The binder, a nanobody, covers a surface of isochorismatase that combines a short strand, a helix bearing leucine and tyrosine side chains, and loops rich in serine. Every structure and effect described here is computed rather than measured, with each outcome resting on how a structure prediction rates the interface.

Target sequence: MPAKNADLHGSAPDKCEVALLIIDMINDLEFPEGEMILPQALKVAKRIAALKARSVEAGVPVIYVNDNFGRWRSDFSAQVDHCLHDGVRGEKLTELLQPGTDDYFVLKPKHSGLYSTSLELLLDYLQARTLILTGIAGNICVLFTANDAYQRDFHLLVPADCTASNTCAENEAALEQMKLVLKADTRAAAEIELPRPGATGTKAQHRGSSGLVAGNCLLSQRDNGM

Starting nanobody: QLQLVESGGGLVQPGGSLRLSCEASGFTVSDYTPAWYRQAPGKQRELVAFIINHQQHIYADSVKGRFTISRDNAKNTVYLQMNSLRPEDTAIYYCAKHERYDSGRSTVYWGKGTPVTVSS

Predicted complex (target, then binder):
Amino acid sequence: MPAKNADLHGSAPDKCEVALLIIDMINDLEFPEGEMILPQALKVAKRIAALKARSVEAGVPVIYVNDNFGRWRSDFSAQVDHCLHDGVRGEKLTELLQPGTDDYFVLKPKHSGLYSTSLELLLDYLQARTLILTGIAGNICVLFTANDAYQRDFHLLVPADCTASNTCAENEAALEQMKLVLKADTRAAAEIELPRPGATGTKAQHRGSSGLVAGNCLLSQRDNGM
Amino acid sequence: QLQLVESGGGLVQPGGSLRLSCEASGFTVSDYTPAWYRQAPGKQRELVAFIINHQQHIYADSVKGRFTISRDNAKNTVYLQMNSLRPEDTAIYYCAKHERYDSGRSTVYWGKGTPVTVSS
């Protein structure tokens, strides 16, 4: 498993108006509610992995924003190693979303990724103005990070199929709050248009696909109910 | 009461090396992001390097491969190793700490700066 390189000297240019945040997906899920969120988190991890692959191809910086869980205070590599090799409930999430050598990492002590972290300076360095927020829990760390980002005038994309909470109802309520109050665009990840490397200017937003746009909480969303 | 004191600047020939130090003293109970900035005469202060976490360091394109930021937590000190110095690296170098006070914008604490001159 590749660990994040501690030295990013000479990396490709990484300035981009958009940044992808992957919140709390490097996660052993060994807390009491971990069994409850796991099935939904697995579906979300697959969607985030696809979006991450597109983001990397487009030159969009990827930032893992992860709770330190009180024991990984300054060593994200140890956290990744734990999740991959210690037989934990959340192992598959980390397998699907293994950090690459060019990915950034931010460890947070509380819910919001912008509270008491280096995320704000990193986003300023990257010249990001739009954040794509993904991960878990939709009604907690994703929501609180979204609120702090909104207060800093970031534009928010919170793809409905890339967040999960302990229950579908909690996740849907959080998405609705972000959509209505934080003006987040909650379209499905596949409908997000990423900037091309070197592109400038705002493209007119195309009307989304006519397909089902639902969170990962609907067990039959991929059924014949088209 | 947080004080940041830079040292290690001076005059050096092109191709030379300098190691800057930033020692923090005073009451320091908050987390922060350590950074180095520089300001050349007549120019805006620009970010040179910062530490995201123990495993990741970020550098301005103009110094990648030549400069290395590091920290020694036991000494509460942040370093900038500057190798292969060029005349365009001439500037006053500032140590900075980026803090947050809740969900507001970060406060930046600055040192007084240490001058670096690269000339033959």
């Amino acid at each position: 498993m590749p660990a994040k390189n501690a030295d990013l000297h000479g990396s490709a240019p990484d300035k981009c108006e958009v940044a992808l945040l992957i919140i709390d997906m490097i996660n052993d899920l060994e807390f009491p509610e971990g069994e409850m969120i796991l099935p939904q988190a697995l579906k979300v991890a697959k969607r985030i992995a696809a979006l991450k692959a597109r983001s990397v191809e487009a030159g969009v910086p990827v930032i893992y924003v992860n709770d330190n869980f009180g024991r990984w205070r300054s060593d994200f590599s140890a956290q990744v190693d734990h999740c991959l090799h210690d037989g934990v409930r959340g192992e598959k999430l980390t397998e699907l979303l293994q950090p690459g050598t060019d990915d950034y990492f931010v460890l947070k002590p509380k819910h919001s990724g912008l509270y008491s972290t280096s995320l704000e300076l990193l986003l300023d360095y990257l010249q990001a103005r739009t954040l794509i927020l993904t991960g878990i829990a939709g009604n907690i760390c994703v929501l609180f990070t979204a609120n702090d980002a909104y207060q800093r005038d970031f534009h928010l994309l919170v793809p409905a199929d890339c967040t999960a909470s302990n229950t579908c109802a909690e996740n849907e309520a959080a998405l609705e709050q972000m959509k209505l109050v934080l003006k987040a665009d909650t379209r499905a990840a596949a409908e997000i248009e990423l900037p091309r490397p070197g592109a400038t200017g705002t493209k007119a937003q195309h009307r989304g696909s006519s397909g089902l746009v639902a969170g990962n909480c609907l067990l039959s969303q991929r059924d014949n109910g088209m | 009461q947080l004080q940041l004191v830079e040292s290690g600047g001076g005059l050096v020939q092109p191709g030379g090396s300098l190691r800057l130090s930033c020692e923090a003293s005073g009451f320091t109970v908050s987390d922060y992001t350590p950074a180095w900035y520089r300001q050349a005469p007549g120019k805006q202060r620009e970010l040179v390097a910062f530490i995201i976490n123990h495993q990741q360091h970020i550098y301005a394109d103009s110094v990648k491969g030549r400069f290395t930021i590091s920290r020694d937590n036991a000494k509460n000190t942040v370093y900038l190793q500057m190798n292969s110095l060029r005349p365009e690296d001439t500037a006053i170098y500032y140590c900075a700490k980026h803090e947050r006070y809740d969900s507001g914008r970060s406060t930046v604490y600055w040192g007084k700066g240490t001058p670096v001159t690269v000339s033959s």

Numbering runs sequentially along each chain and follows no antibody scheme. Target residues are marked as such, and all others are the binder's. Each mutant is built from, and compared with, the best design so far, called the incumbent.

## Mutant 1

Q: What happens with glycine in place of Gln55 and leucine in place of Arg100?

A: Predicted affinity holds about level, so the starting design stays. In CDR2, glycine gives up the hydrogen bond to target Ser77. In CDR3, leucine keeps arginine's contact with target Ser116 and adds target Thr117. The binder also shifts, so gains and losses may cancel.

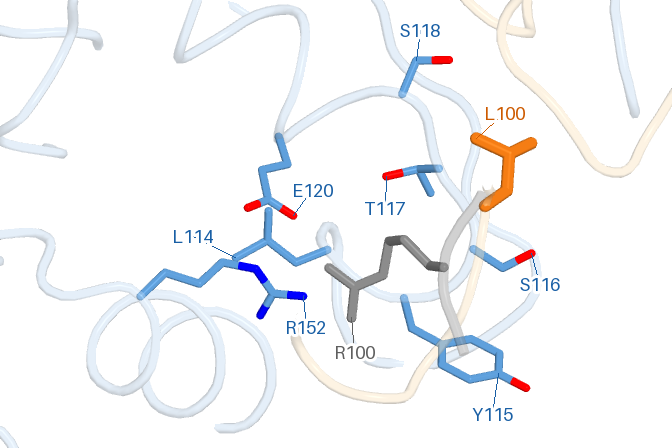
Leucine in place of Arg100 near target Ser116 and Thr117, with the old side chain gray, the new one orange and target residues blue. Here and below, any dashes link polar atoms that lie close in one sampled model; a bond that most other predictions lack is treated as absent in the text.

## Mutant 2

Q: How does leucine in place of Tyr59 fare?

A: Predicted affinity increases, and this mutant becomes the incumbent. The backbone hydrogen bond to target Tyr125 disappears, and leucine only grazes target Asp7 and Tyr125. Elsewhere, Tyr101 gains contact with target Ser116, but the local contacts do not explain the improvement.

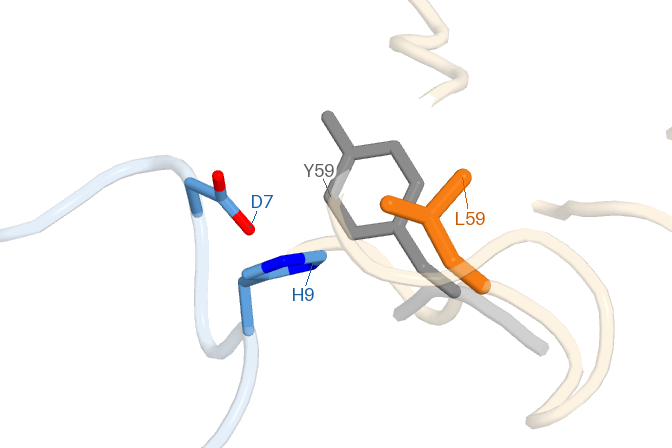
Leucine in place of Tyr59, beside target Asp7 and His9.

## Mutant 3

Q: Does serine in place of His54 make a difference?

A: Predicted affinity is essentially unchanged, and His54 stays. Histidine rests against target Ser74 and Asp75, whereas serine touches target Ser74 and hydrogen-bonds to its backbone. That bond may compensate for the smaller side chain.

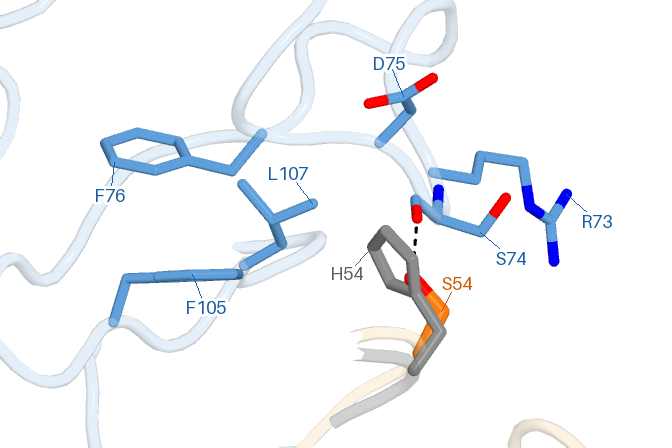
Serine in place of His54, near target Ser74 and Asp75.

## Mutant 4

Q: What about glycine in place of Gln55 with arginine in place of His57?

A: The pair decreases predicted affinity. Gln55 contacts target Ser77 and Phe105, and His57 touches target Ala6, but neither replacement holds a lasting contact, and the binder moves. Gly55 is tolerated in mutant 1, so its cost may depend on the surrounding sequence, or arginine may be responsible.

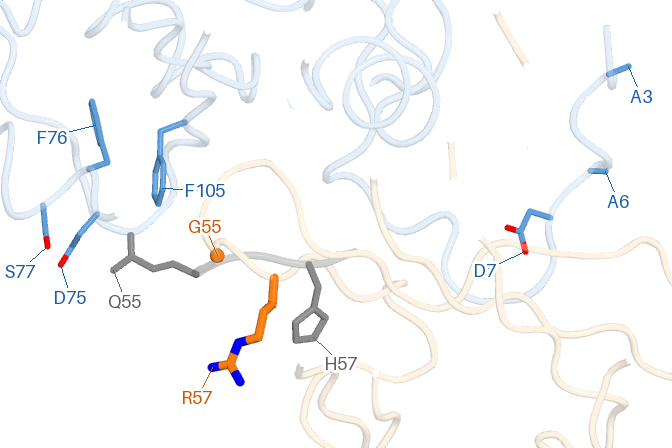
Glycine in place of Gln55 and arginine in place of His57, with target Ala6, Ser77 and Phe105.

## Mutant 5

Q: What does serine in place of Thr33 do?

A: It decreases predicted affinity. This CDR1 threonine nestles against target Ser118 and hydrogen-bonds to it, while serine makes no consistent contact. The binder shifts, and a new salt bridge from Asp31 to target Arg73 does not rescue it. Both side chains carry a hydroxyl, so threonine's methyl group probably helps seat it.

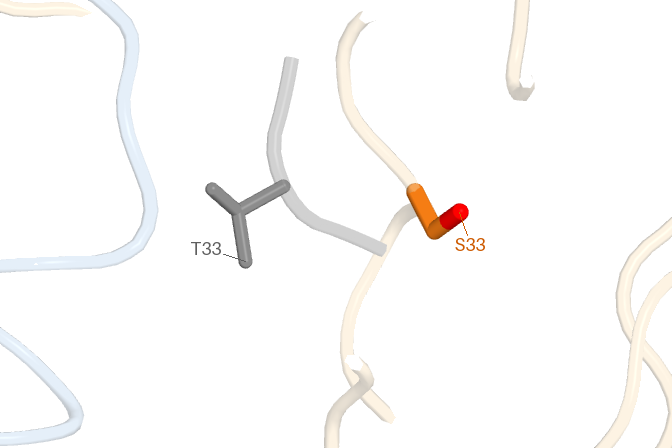
Serine in place of Thr33, with the old binder laid onto the new pose and no target residue near enough to draw.

## Mutant 6

Q: What follows from valine in place of Phe50?

A: Predicted affinity decreases sharply. The phenylalanine ring covers target Leu121, Leu122 and Tyr125, whereas the valine mutant cannot be placed reliably on the target. Valine is hydrophobic too, but probably too short to span this helical patch.

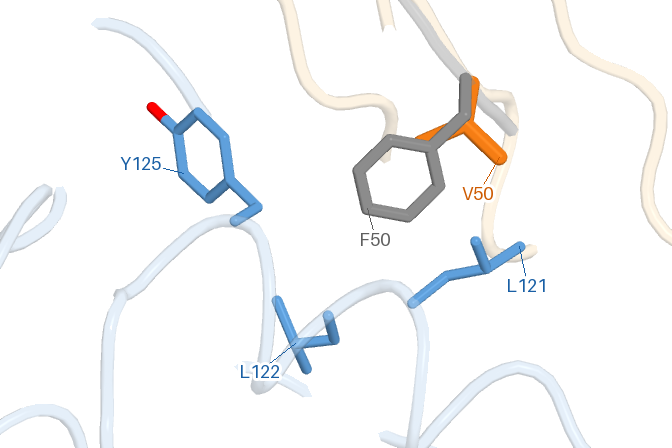
Valine in place of Phe50, with target Leu121, Leu122 and Tyr125.

## Mutant 7

Q: How does the design respond to tryptophan in place of Arg100?

A: Its predicted affinity decreases. Arg100 lies against target Ser116 and Thr117, pairs backbone to backbone with the former, and hydrogen-bonds to target Ser118. In a shifted pose, tryptophan keeps only the packing against target Ser116. A bulky, rigid ring may fit this loop less well than arginine or leucine.

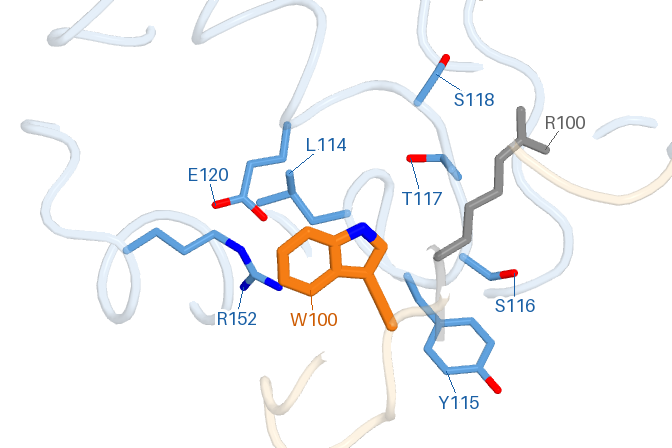
Tryptophan in place of Arg100, beside target Ser116, Thr117 and Ser118.

## Mutant 8

Q: What results from valine in place of Ile51 and alanine in place of Gly104?

A: Predicted affinity decreases. Position 51 only brushes target Ser118 either way, but alanine loses glycine's backbone hydrogen bond to target Arg152. Thr33 also loses its bond to target Ser118. Glycine's flexibility may matter here, although neither mutation is tested alone.

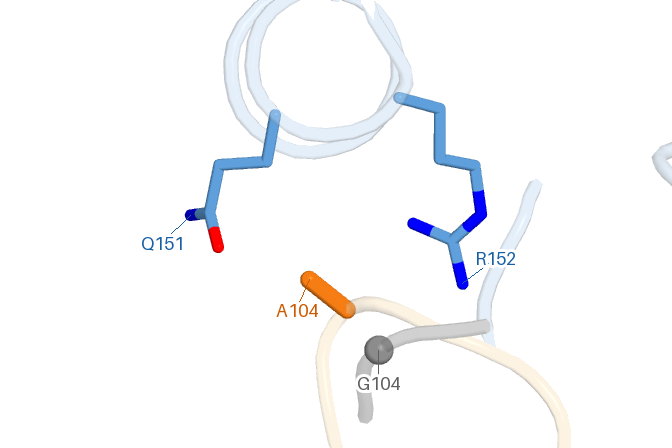
Alanine in place of Gly104, near target Gln151 and Arg152.

## Mutant 9

Q: How about leucine in place of Ile51 with histidine in place of Asn53?

A: There is a large decrease in predicted affinity, and no dependable binding pose emerges. Ile51 hardly meets the target, but Asn53 touches target Phe105 and hydrogen-bonds to its backbone. Losing that amide is a plausible cause, though Leu51 could also disturb the loop.

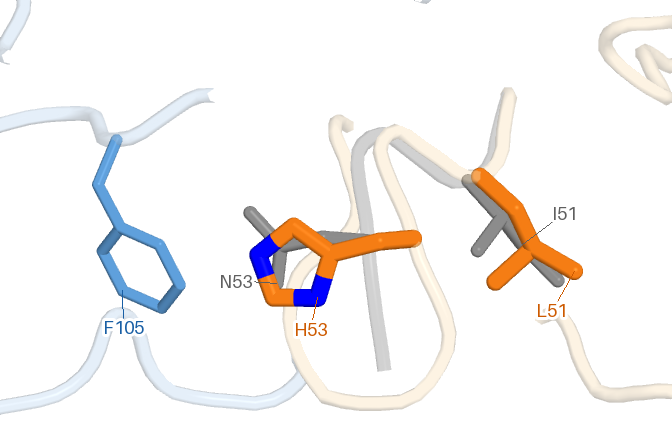
Histidine in place of Asn53 and leucine in place of Ile51, with target Phe105.

## Mutant 10

Q: What happens with leucine in place of Asn53 and glutamate in place of Ile58?

A: Predicted affinity decreases steeply, leaving the binder's placement uncertain. Leucine's side chain cannot hydrogen-bond to the backbone of target Phe105, and glutamate brings a charge to where isoleucine meets target Tyr104, Leu122 and Tyr125. Either mismatch could be responsible.

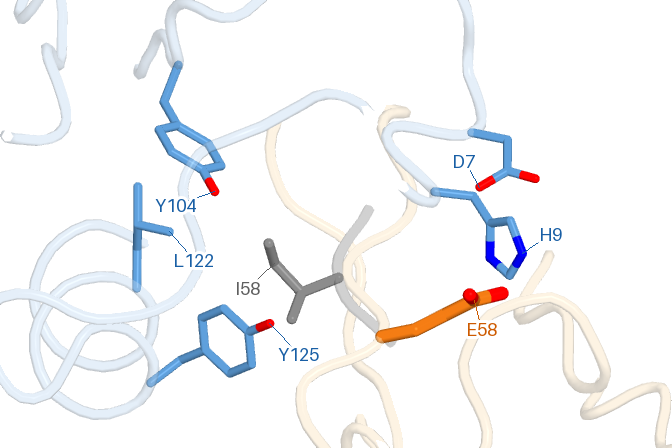
Glutamate in place of Ile58, laid onto the incumbent's pose near target Tyr104, Leu122 and Tyr125.

## Mutant 11

Q: What is the effect of tyrosine in place of both Phe50 and Arg100?

A: A large decrease in predicted affinity results, with no trustworthy model of the complex. A hydroxyl at position 50 may suit target Leu121 and Leu122 poorly, while a ring at 100 may forfeit arginine's bond to target Ser118. The two effects cannot be separated.

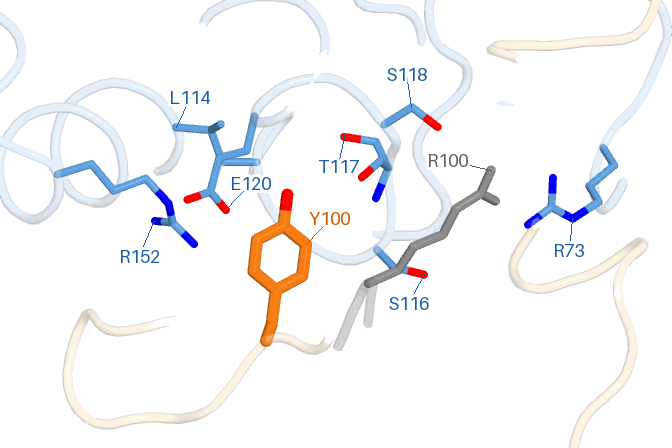
Tyrosine in place of Arg100, laid onto the incumbent's pose beside target Ser116, Thr117 and Ser118.

## Mutant 12

Q: How do isoleucine in place of Asn53 and leucine in place of Gln55 fare?

A: Together they decrease predicted affinity greatly, and the pose is unresolved. The original amides hydrogen-bond to the backbone of target Phe105 and to target Ser77, which hydrocarbon side chains cannot do. Every mutant lacking Asn53 does this poorly, although each carries a second mutation.

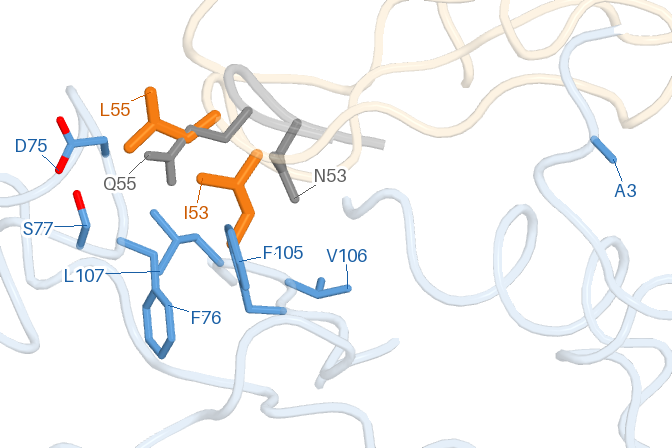
Leucine in place of Gln55 and isoleucine in place of Asn53, with target Ser77 and Phe105.

## Mutant 13

Q: What about leucine in place of Ile52 with asparagine in place of Asp102?

A: Predicted affinity increases, and both mutations pass into the incumbent. Leucine retains contact with target Tyr104 and Leu122, and trades a backbone hydrogen bond to target Ser118 for packing against it. Asn102 bonds through its backbone to target Arg152, which aspartate scarcely reaches. Either mutation, or both, may supply the gain.

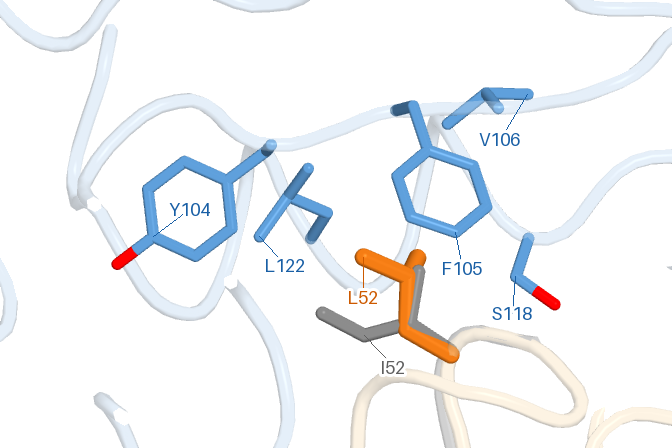
Leucine in place of Ile52, among target Tyr104, Ser118 and Leu122.

## Mutant 14

Q: What follows from tyrosine in place of Leu59 and glycine in place of Ser103?

A: An increase in predicted affinity makes this mutant the incumbent. Position 59 loses contact with target Asp7 but keeps the backbone bond to target Tyr125, regained in mutant 13. Position 103 gives up its backbone bond to target Arg152, and as the pose shifts, the backbones of Tyr101 and Asn102 bond to target Ser116 and Tyr115, respectively. Glycine may let CDR3 settle differently, but its effect is not isolated.

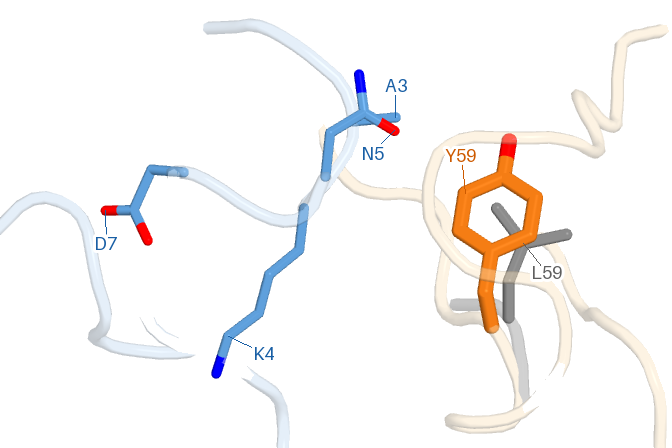
Tyrosine in place of Leu59, near target Asn5 and Asp7.

## Mutant 15

Q: What do glycine in place of Gln55 and serine in place of Arg100 do?

A: They decrease predicted affinity sharply, and no convincing pose remains. The replaced side chains hydrogen-bond to target Ser77 and Ser118, respectively. Serine may be too small to supply the packing that leucine offers in mutant 1, though the surrounding design also differs.

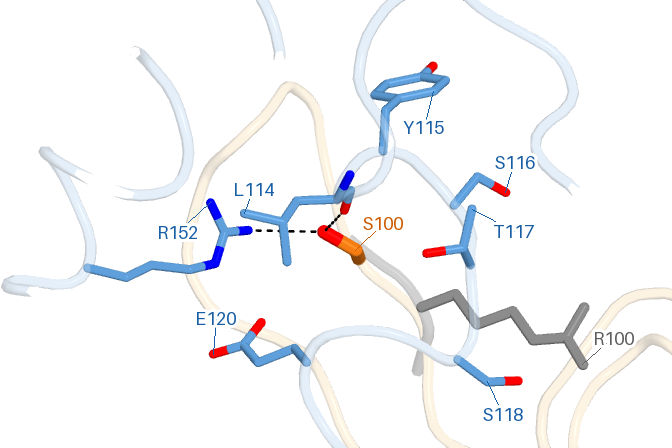
Serine in place of Arg100, beside target Ser116, Thr117 and Ser118.

## Mutant 16

Q: How does the design respond to tyrosine in place of His54 and asparagine in place of Gln56?

A: Predicted affinity decreases. Tyrosine touches target Ser74 but lacks the bond that histidine now makes to its backbone. Asparagine still touches target Phe105, yet loses glutamine's bonds to the backbone of target Asp103 and Phe105. The shorter amide may not reach, though both mutations could contribute.

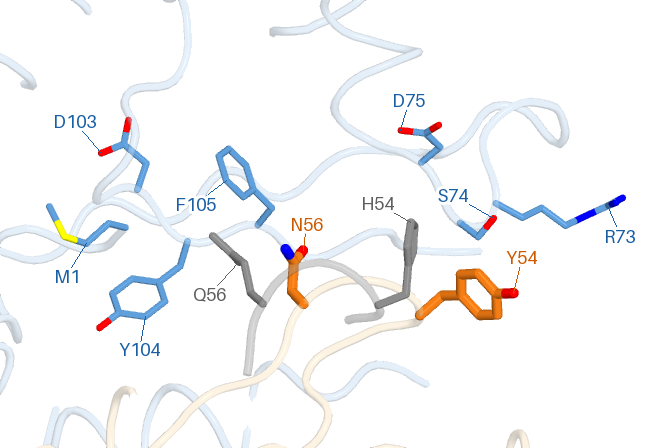
Asparagine in place of Gln56 and tyrosine in place of His54, with target Ser74, Asp103 and Phe105.

## Mutant 17

Q: What results from tryptophan in place of Tyr59 and leucine in place of Asn102?

A: The combination decreases predicted affinity, so the incumbent stands. Tryptophan keeps the backbone bond to target Tyr125 and adds contact with target Asn5 and Leu8. Leucine lies against target Tyr115 and Ser116 but loses the backbone bond to the former. Extra packing may not repay a disturbed CDR3.

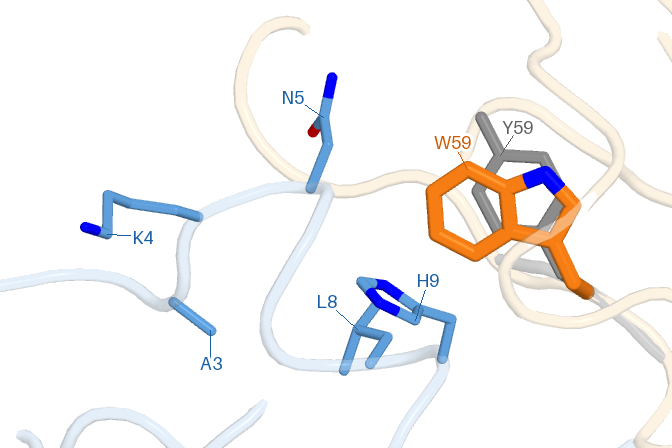
Tryptophan in place of Tyr59, near target Asn5 and Leu8.

## What the predictions favor

The best design overall is mutant 14: QLQLVESGGGLVQPGGSLRLSCEASGFTVSDYTPAWYRQAPGKQRELVAFILNHQQHIYADSVKGRFTISRDNAKNTVYLQMNSLRPEDTAIYYCAKHERYNGGRSTVYWGKGTPVTVSS

Its predicted affinity is far above the starting design's, and its interface is modelled with confidence. It carries leucine in place of Ile52, asparagine in place of Asp102 and glycine in place of Ser103, with position 59 back to tyrosine.

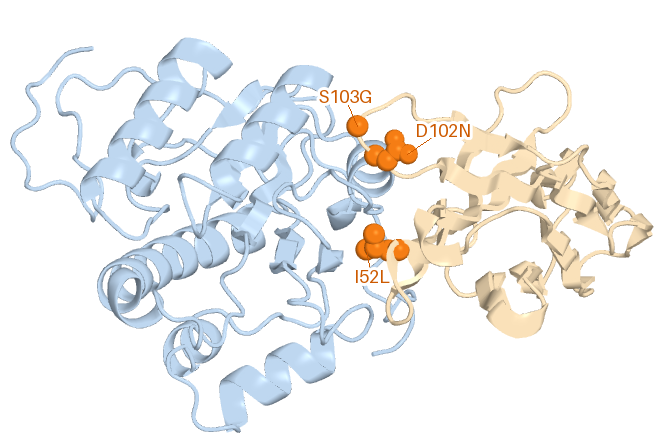
The whole final complex, with the target pale blue, the binder pale orange and side chains that differ from the start as orange spheres.

The predictions favor a hydrophobic center, with Phe50, Leu52 and Ile58 covering target Tyr104, Leu121, Leu122 and Tyr125. Beside it they favor amides that reach the target's backbone around its Phe105, namely asparagine at 53 and glutamine at 56. The loop from target Tyr115 to Ser118 is best met by Thr33, a flexible side chain such as arginine at 100, and backbone hydrogen bonds from positions 101 and 102, followed by glycines at 103 and 104. Position 54 accepts histidine or serine, while the preference at 59 may depend on context.

The predictions argue against shrinking Phe50 or Thr33 and against a bulky ring at 100. With less certainty, because the mutations come in pairs, they also disfavor replacing Asn53, shortening Gln56 or putting a charge at 58.